How does an antibody grip a surface where charged arginines lie among small side chains and exposed backbone? The arginines need polar partners or access to water, while the ground between them offers little to hold without a close fit. This is the problem posed by a site of helices and a short loop on a MerR family DNA-binding transcriptional regulator from Pseudonocardiaceae.

The target sequence: MKIGELARTTGVSPRLLRYYEEQGLLVSHRVGTGHRRYAADAPTVVGHIRTLLAAGLPTSVIRGVLPCVTGAGPRLHECVVGVLRDQLRGVDERIGALRQTRAALADLLATAEQHHDTDQDVDQDTPDQRQTAPVVRSVA

The starting antibody Fv: VH: EVQLVESGGGLVQPGGSLRLSCAASGFTLSDYWMHWVRQAPGKGLEWVGAIYSEDGDTNYADSVKGRFTISADTSKNTAYLQMNSLRAEDTAVYYCARFDEDTVYLPFAYWGQGTLVTVSS VL: DIQMTQSPSSLSASVGDRVTITCRASQVIHIFLAWYQQKPGKAPKLLIYAAAILQSGVPSRFSGSGSGTDFTLTISSLQPEDFATYYCQQNLYLPFTFGQGTKVEIK

Computed backbone of the complex, before any changes:
């Protein structure tokens, strides 16, 4: 199919489709006077590219896993599972770091609320131990 | 700031014609797919069609294909919906909406206020 | 064309209730589902995109889940301003079709 038909099928701009091709994610071949042509499954491949980009995968990783992904939706396939596990592990590490930041901010806020204006009586303290274990920050 | 303003709605008889406008500001219209969505009174949203005006690419819902034409004037930063052979079921509020091309295909983040088309005999 | 089916078509709820709306696609759309809120006389407002990501400025009581064909919008504690009609929409392939809508009314 031509790039215009692919754009009309997916709702993706021709500019972005050309970008996917530049990144090696989408494959075309030229026919006749140099018109780009895409295989009949190109709309499905564009759907997979968009899904993997939405998951936060870098284009180099996406390029490696696209041959493993087939059909209308992502399938769990042996060749992609290891890559996805590594990406999930990286996501989990970032979540952990954000949780530590959140806990630090929550502790600072609780301290500030307890020391709210020295002229005010705060004898209604509630003993609540929502602190995480003290952890020296690991620089990533 | 991104803004979309529809105009050109009104009362028209069956078989008549009407042209709606979607004036865009805060962005270059030819960089984006521009969409038309309609909503009949008391009914749900229905996608009508779209244009990518840089290439002149269009797509239409089956319900309007052959009767409606979407075009654009890039010098006015405006999209148009030419509606011909209008029917009572075309009575609706017509919205224009824009994709966000900058991200992984956000749906309609930007909408106009809508313009009412009434097709009445 | 991809058909989108919402359930229920309408519901009645009280302020503070948990509300759940479901949406089913006739074929796999991965995560390319959006939720919109619409109040009478107003344009739809984007709430959630990519099935689960909140649009900027949308309260955290709104959440979305699902992938493939089955999707859910949840309002954890309904507020007075949340009485509206909600639409799902697929944005994988044109035409970008909408569900028929779910009207949330005051009980």
């Amino acid at each position: 199919m031509k790039i215009g038909e692919l754009a009309r099928t997916t709702g993706v701009s021709p500019r972005l489709l050309r970008y996917y091709e530049e990144q090696g994610l989408l494959v075309s071949h030229r026919v006749g006077t140099g018109h780009r042509r895409y295989a009949a499954d190109a709309p499905t491949v564009v759907g997979h590219i968009r899904t993997l980009l939405a998951a936060g995968l870098p284009t180099s990783v996406i390029r490696g896993v696209l041959p493993c992904v087939t059909g209308a939706g992502p399938r769990l396939h042996e060749c992609v599972v290891g890559v996805l596990r590594d990406q999930l592990r990286g996501v989990d590490e970032r979540i952990g770091a954000l949780r530590q930041t959140r806990a630090a901010l929550a502790d600072l806020l609780a301290t500030a609320e307890q020391h709210h204006d020295t002229d005010q009586d705060v004898d209604q303290d509630t003993p609540d131990q929502r602190q995480t274990a003290p952890v020296v920050r690991s620089v990533a | 700031e991104v803004q979309l303003v529809e105009s050109g709605g009104g009362l028209v008889q069956p078989g008549g014609s009407l042209r709606l406008s979607c004036a865009a500001s805060g962005f270059t219209l030819s960089d984006y797919w521009m969409h038309w969505v309609r909503q009949a009174p008391g009914k749900g949203l229905e996608w009508v069609g779209a244009i990518y005006s840089e290439d002149g690419d269009t797509n239409y819902a089956d319900s309007v294909k052959g009767r409606f034409t979407i075009s654009a004037d890039t010098s006015k930063n405006t999209a148009y919906l030419q509606m011909n052979s209008l029917r009572a079921e075309d009575t609706a509020v017509y919205y224009c909406a824009r994709f966000d091309e900058d991200t992984v295909y956000l749906p309609f983040a930007y909408w106009g206020q809508g313009t009412l088309v009434t097709v009445s005999s | 064309d991809i058909q989108m089916t919402q359930s229920p078509s309408s519901l009645s709820a009280s302020v503070g209730d948990r509300v759940t709306i479901t949406c089913r696609a006739s074929q796999v759309i991965h995560i390319f589902l959006a939720w919109y809120q619409q109040k009478p006389g107003k344009a739809p407002k984007l709430l959630i995109y990519a099935a689960a990501i909140l649009q900027s400025g949308v309260p955290s009581r709104f959440s979305g889940s699902g992938s493939g064909t089955d999707f859910t919008l949840t309002i954890s504690s309904l507020q007075p301003e949340d009485f509206a009609t909600y639409y799902c929409q697929q944005n994988l392939y044109l035409p970008f079709t909408f569900g028929q809508g779910t009207k949330v009314e005051i009980k």

Residues are numbered sequentially along each chain, rather than by an antibody scheme. Every structure and effect here is computed rather than measured, resting on how a structure prediction model rates the interface. Each design is compared with its parent, the best design so far.

Heavy Leu106, in CDR-H3, makes no steady contact with the target. What happens when L106F enlarges it? The design ranks far worse, and the antibody can no longer be placed with confidence. The ring may not fit its present surroundings, but there are no reliable contacts to show why.

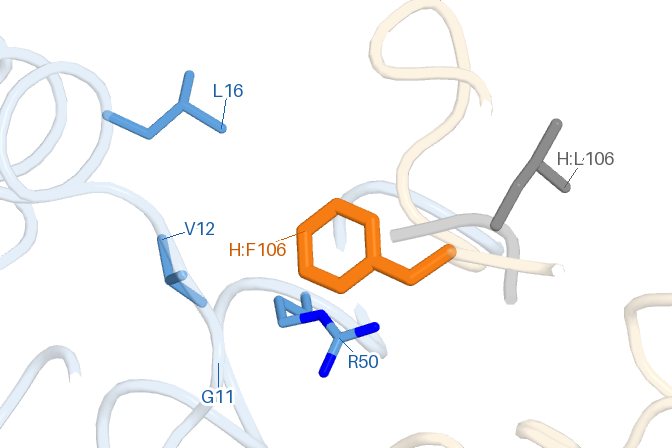
Heavy L106F, with the old side chain in gray, the new one in orange, and target Gly11, Val12, Leu16 and Arg50 in blue. Dashes in these pictures mark polar contacts in a single prediction; the text follows the consensus of the predictions, so the two can differ.

Heavy Tyr52, in CDR-H2, rests against target Ser13 and Pro14. What does Y52F do by removing only the hydroxyl? The predicted effect is strongly negative, and the binding pose becomes uncertain. The hydroxyl may support the loop or suit a polar environment, although the parent shows no hydrogen bond from it to the target.

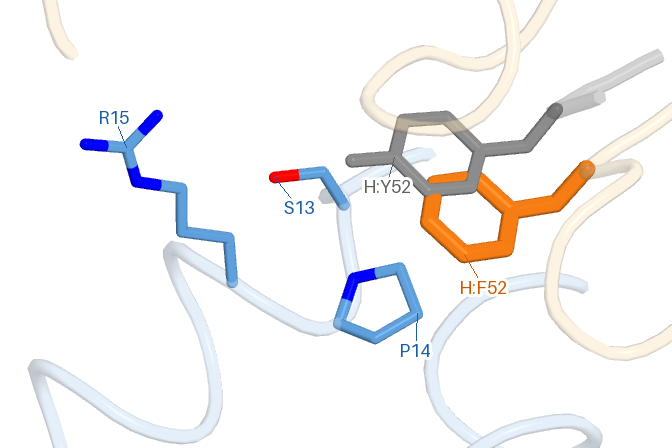
Heavy Y52F beside target Ser13, Pro14 and Arg15.

How does heavy Y52L fare, offering target Ser13 and Pro14 a branched aliphatic side chain in place of the tyrosine? It ranks worse, again without a trustworthy pose. Since both nonpolar replacements lose ground, hydrophobicity alone seems insufficient here, and Tyr52 stays.

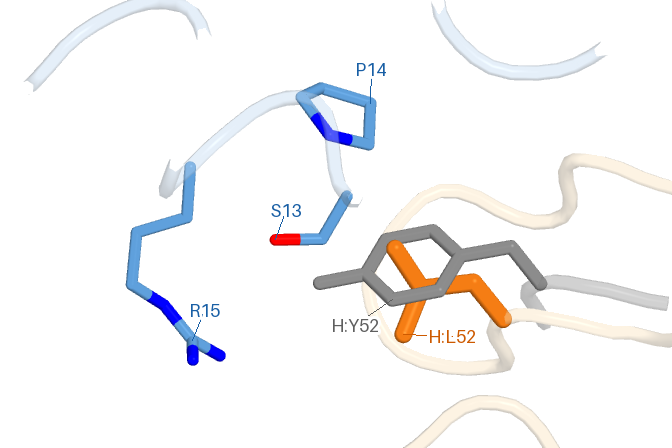
Heavy Y52L beside target Ser13, Pro14 and Arg15.

Light Phe32, in CDR-L1, lies against target Arg50 and Thr51. What follows when F32I trades its ring for a branched chain? The modelled interface improves, and this design becomes the parent. Ile32 touches only Arg50, which loses its contacts with heavy Val104 and the light Leu92 backbone. Elsewhere, heavy Trp33 gains packing against target Val12 and Ser13, and heavy Glu101 hydrogen bonds to the Ser13 backbone. The benefit may therefore come from the antibody settling against the target's loop.

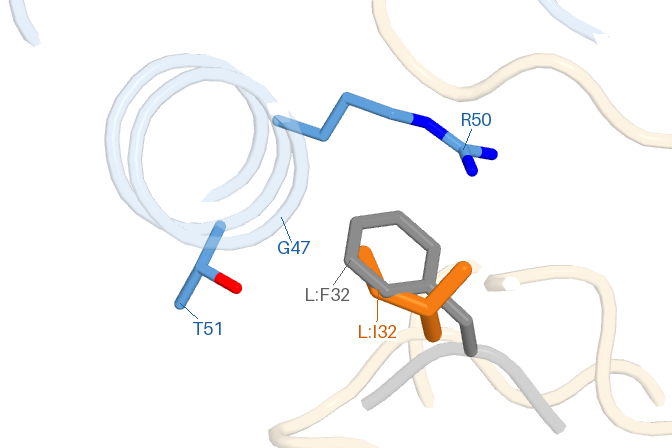
Light F32I with target Gly47, Arg50 and Thr51.

Heavy Asp57, in CDR-H2, leans on target Arg8 and forms a salt bridge with it. What is the effect of D57I, which makes the position nonpolar? It is expected to help, and it is carried forward. Ile57 contacts both Arg8 and target Pro14. Heavy Asp55 also reaches Pro14, while heavy Asn59 and the heavy Thr58 backbone engage Arg8. Some contacts go, including a hydrogen bond from light Asn91 to target Arg50. Packing against the proline ring and the arginine's hydrocarbon stem plausibly outweighs a salt bridge that must compete with water.

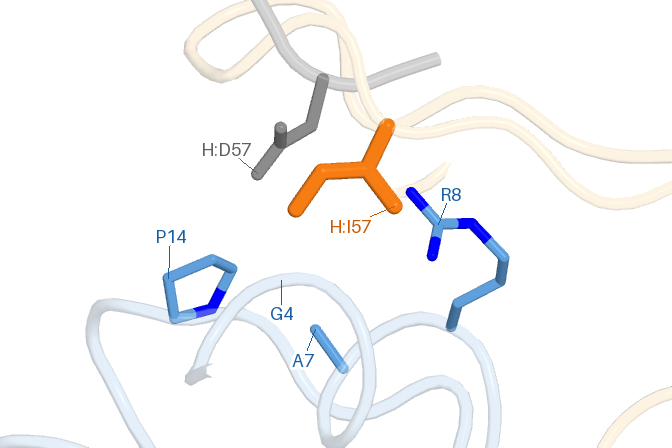
Heavy D57I with target Gly4, Ala7, Arg8 and Pro14.

Heavy Ile57 now spans target Arg8 and Pro14, and light Asn91, in CDR-L3, bonds to target Arg50 through its backbone. What if heavy I57V and light N91S shorten both side chains? The modelled interface deteriorates. Ser91 keeps the backbone bond, but Val57 no longer reaches Pro14, and heavy Thr58 and Asn59 let go of Arg8. Heavy Asp55 gains a salt bridge to target Arg18 as heavy Glu101 loses its own to target Arg15. Lost packing may contribute, though either substitution could be responsible.

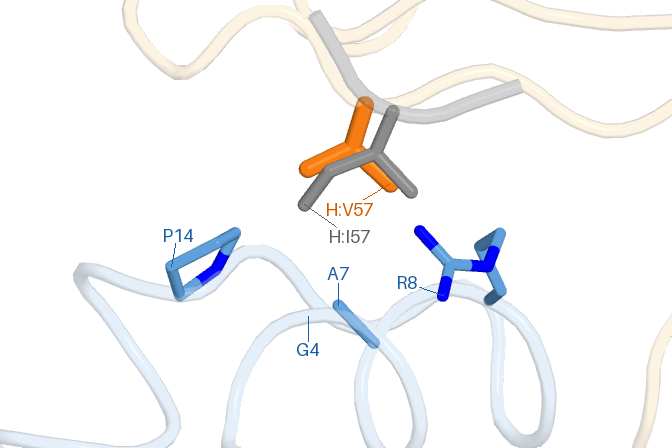
Heavy I57V with target Gly4, Ala7, Arg8 and Pro14.

What does light N91S do alone, at a position where the parent holds target Arg50 by the backbone? The predicted effect is negative. The backbone bond survives, so the contacts offer no explanation; perhaps asparagine helps shape CDR-L3. The previous loss therefore cannot be pinned on heavy Val57.

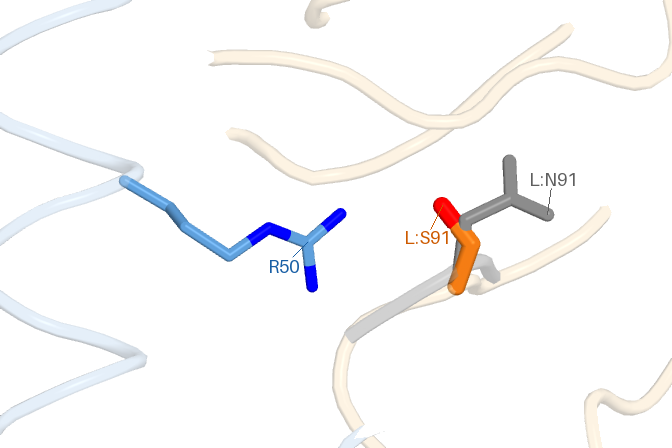
Light N91S next to target Arg50.

Heavy Phe99, in CDR-H3, only grazes target Gly11 and Arg50. How does heavy F99V do together with light N91S, at the backbone contact to Arg50? The pair ranks worse than the parent. Val99 has no steady target contact, while Ser91 retains its bond. Heavy Trp33 and Leu106 gain contacts with target Val12, and heavy Val104 with Arg50, but heavy Glu101 loses its bond to the target Ser13 backbone. Because N91S is unfavorable alone, the valine's share is unclear.

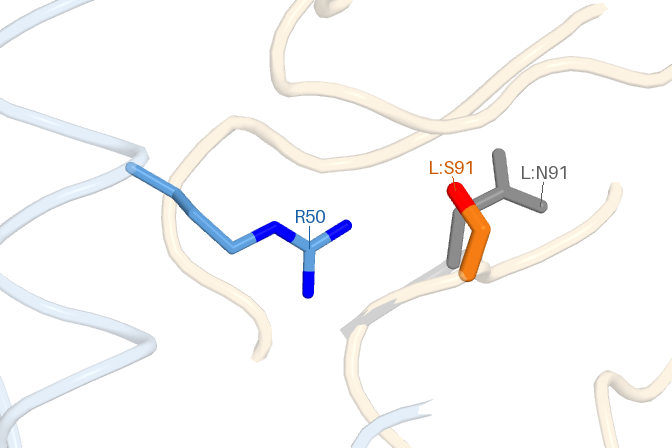
Light N91S, in the design that also carries heavy F99V, next to target Arg50.

Light Tyr93, in CDR-L3, sits against target Thr10 and Pro43 and hydrogen bonds to the Pro43 backbone. What happens when Y93A trims it to a methyl group? This is expected to hurt a great deal. Ala93 makes no lasting contact, and neighboring light Leu94 loses its backbone bond to target Thr9. New backbone bonds from heavy Asp31, Thr103 and Val104 do not compensate. The tyrosine probably anchors this edge of the interface.

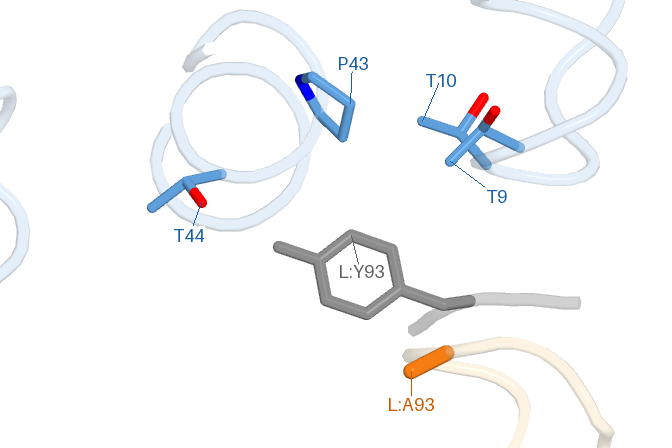
Light Y93A with target Thr9, Thr10, Pro43 and Thr44.

Heavy Glu101, in CDR-H3, hydrogen bonds to the backbone and side chain of target Ser13, forms a salt bridge with target Arg15 and touches target Leu16. Does shortening it with E101D matter? The ranking is essentially unchanged, and the parent stays. Asp101 makes the same contacts, suggesting that either length can position the carboxylate.

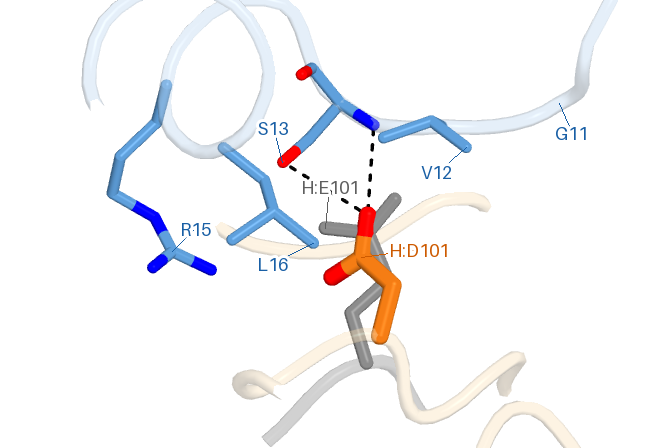
Heavy E101D with target Gly11, Val12, Ser13, Arg15 and Leu16.

Light Ala50, in CDR-L2, just brushes target Ala54. What comes of giving it a longer, polar side chain with A50Q? The modelled interface deteriorates. Gln50 does pack against Ala54, and heavy Tyr105 gains a hydrogen bond to target Tyr20. However, heavy Trp33 leaves target Ser13, and heavy Glu101 loses its salt bridge to target Arg15. Added bulk on one side may disturb the fit on the other.

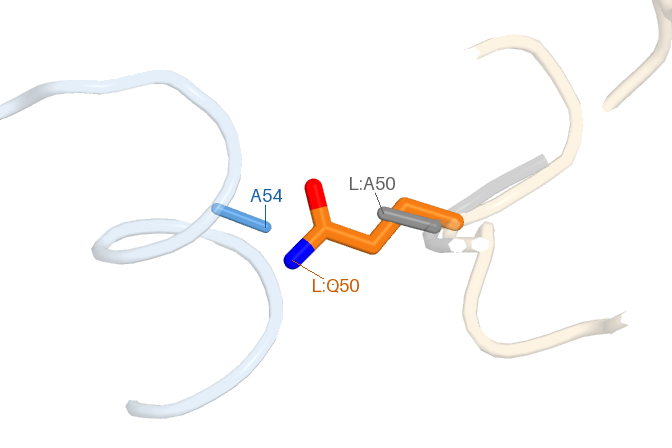
Light A50Q next to target Ala54.

Heavy Leu106 still lacks a steady target contact, and light Ile32 touches target Arg50. What if heavy L106F and light I32W make both positions aromatic? The predicted effect is positive, and both substitutions enter the parent. Phe106 packs against target Leu16 and Arg50, while Trp32 covers target Arg50, Thr51 and Ala54 and hydrogen bonds to Thr51. Light Asn91 regains its side-chain bond to Arg50, and light Leu94 contacts target Arg8.

Aromatic rings are good partners for arginine, and these may cooperate around Arg50. Yet L106F alone ranks far worse in the starting antibody, and I32W is not tested separately, so the credit belongs to the pair in this background.

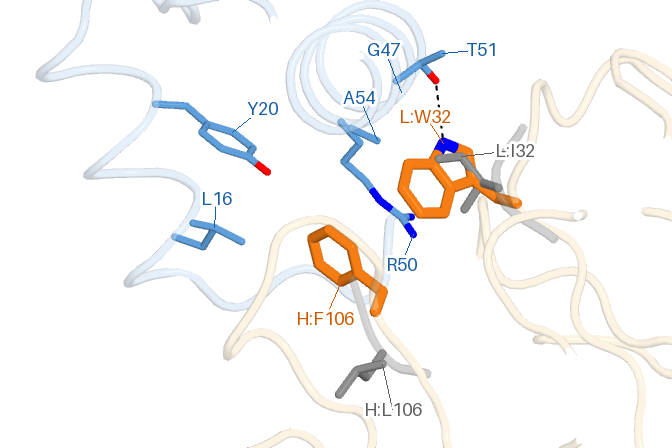
Light I32W and heavy L106F with target Leu16, Tyr20, Gly47, Arg50, Thr51 and Ala54.

In this parent, heavy Phe99 remains in glancing contact with target Gly11 and Arg50. How does F99L fare, keeping the position hydrophobic without a ring? It ranks worse. Leu99 skims only Gly11, and although the light Leu92 backbone gains a bond to Arg50, heavy Trp33 loses target Val12 and heavy Glu101 loses its hydrogen bonds to target Ser13. Phe99 may brace the residues that hold the target's loop.

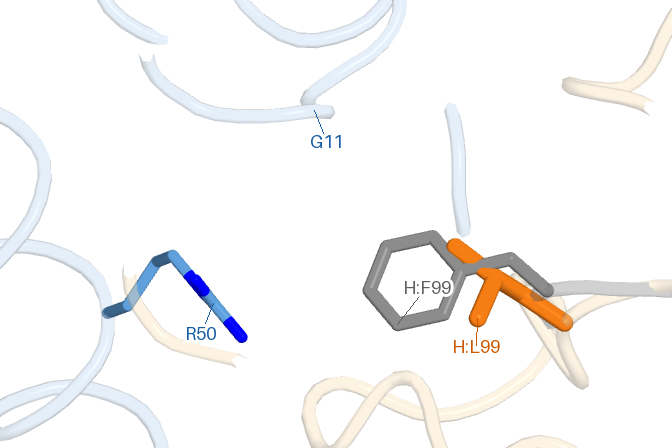
Heavy F99L with target Gly11 and Arg50.

Light Trp32 covers target Arg50, Thr51 and Ala54 and bonds to Thr51, while light Asn91 holds Arg50 by backbone and side chain. What do W32F and N91T do together? They are expected to hurt. Phe32 gives up Ala54 and the bond to Thr51, and Thr91 keeps only the backbone bond. Despite new contacts elsewhere, heavy Trp33 loses target Val12 and heavy Glu101 loses part of its hold on target Ser13. The missing side-chain hydrogen bonds are a plausible cause, but the substitutions cannot be judged separately.

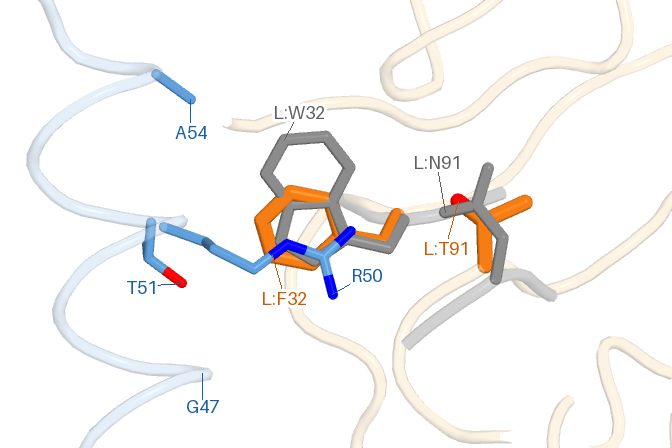
Light W32F and N91T with target Gly47, Arg50, Thr51 and Ala54.

The best design carries heavy D57I, heavy L106F and light F32W, the last reached by way of isoleucine. It ranks far better than the start, and its interface is predicted with confidence.

Its sequence: VH: EVQLVESGGGLVQPGGSLRLSCAASGFTLSDYWMHWVRQAPGKGLEWVGAIYSEDGITNYADSVKGRFTISADTSKNTAYLQMNSLRAEDTAVYYCARFDEDTVYFPFAYWGQGTLVTVSS VL: DIQMTQSPSSLSASVGDRVTITCRASQVIHIWLAWYQQKPGKAPKLLIYAAAILQSGVPSRFSGSGSGTDFTLTISSLQPEDFATYYCQQNLYLPFTFGQGTKVEIK

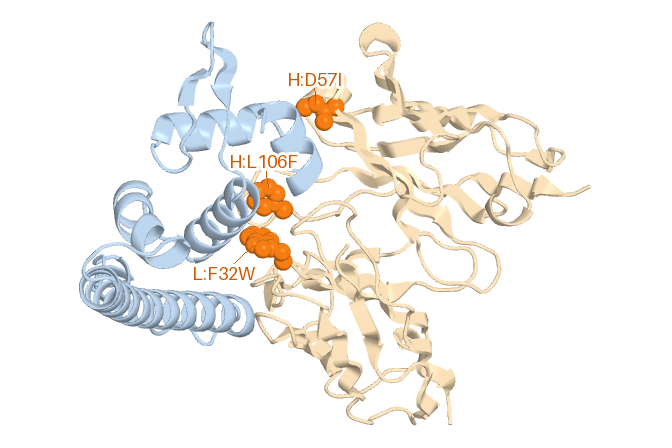
The final complex, with the target in pale blue, the antibody in pale orange and the side chains that differ from the start as orange spheres.

What, then, does this target want from a binder? Along the target's Gly11 to Pro14 stretch, the favored models place heavy Trp33, a tyrosine with its hydroxyl at heavy 52, and a carboxylate of either length at heavy 101. Between target Arg8 and Pro14, the predictions favor isoleucine at heavy 57 over a charged aspartate. Around target Arg50 and Thr51, they favor light Trp32 and heavy Phe106 together, with asparagine at light 91. Light Tyr93 and Leu94 hold the edge at target Thr9, Thr10 and Pro43.

The predictions argue against trimming light Tyr93, making heavy 52 nonpolar, putting serine at light 91 or glutamine at light 50, and shrinking heavy Phe99, however little it touches. A new contact is best judged alongside what happens at the target's short loop, where several lower-ranking designs lose part of their hold.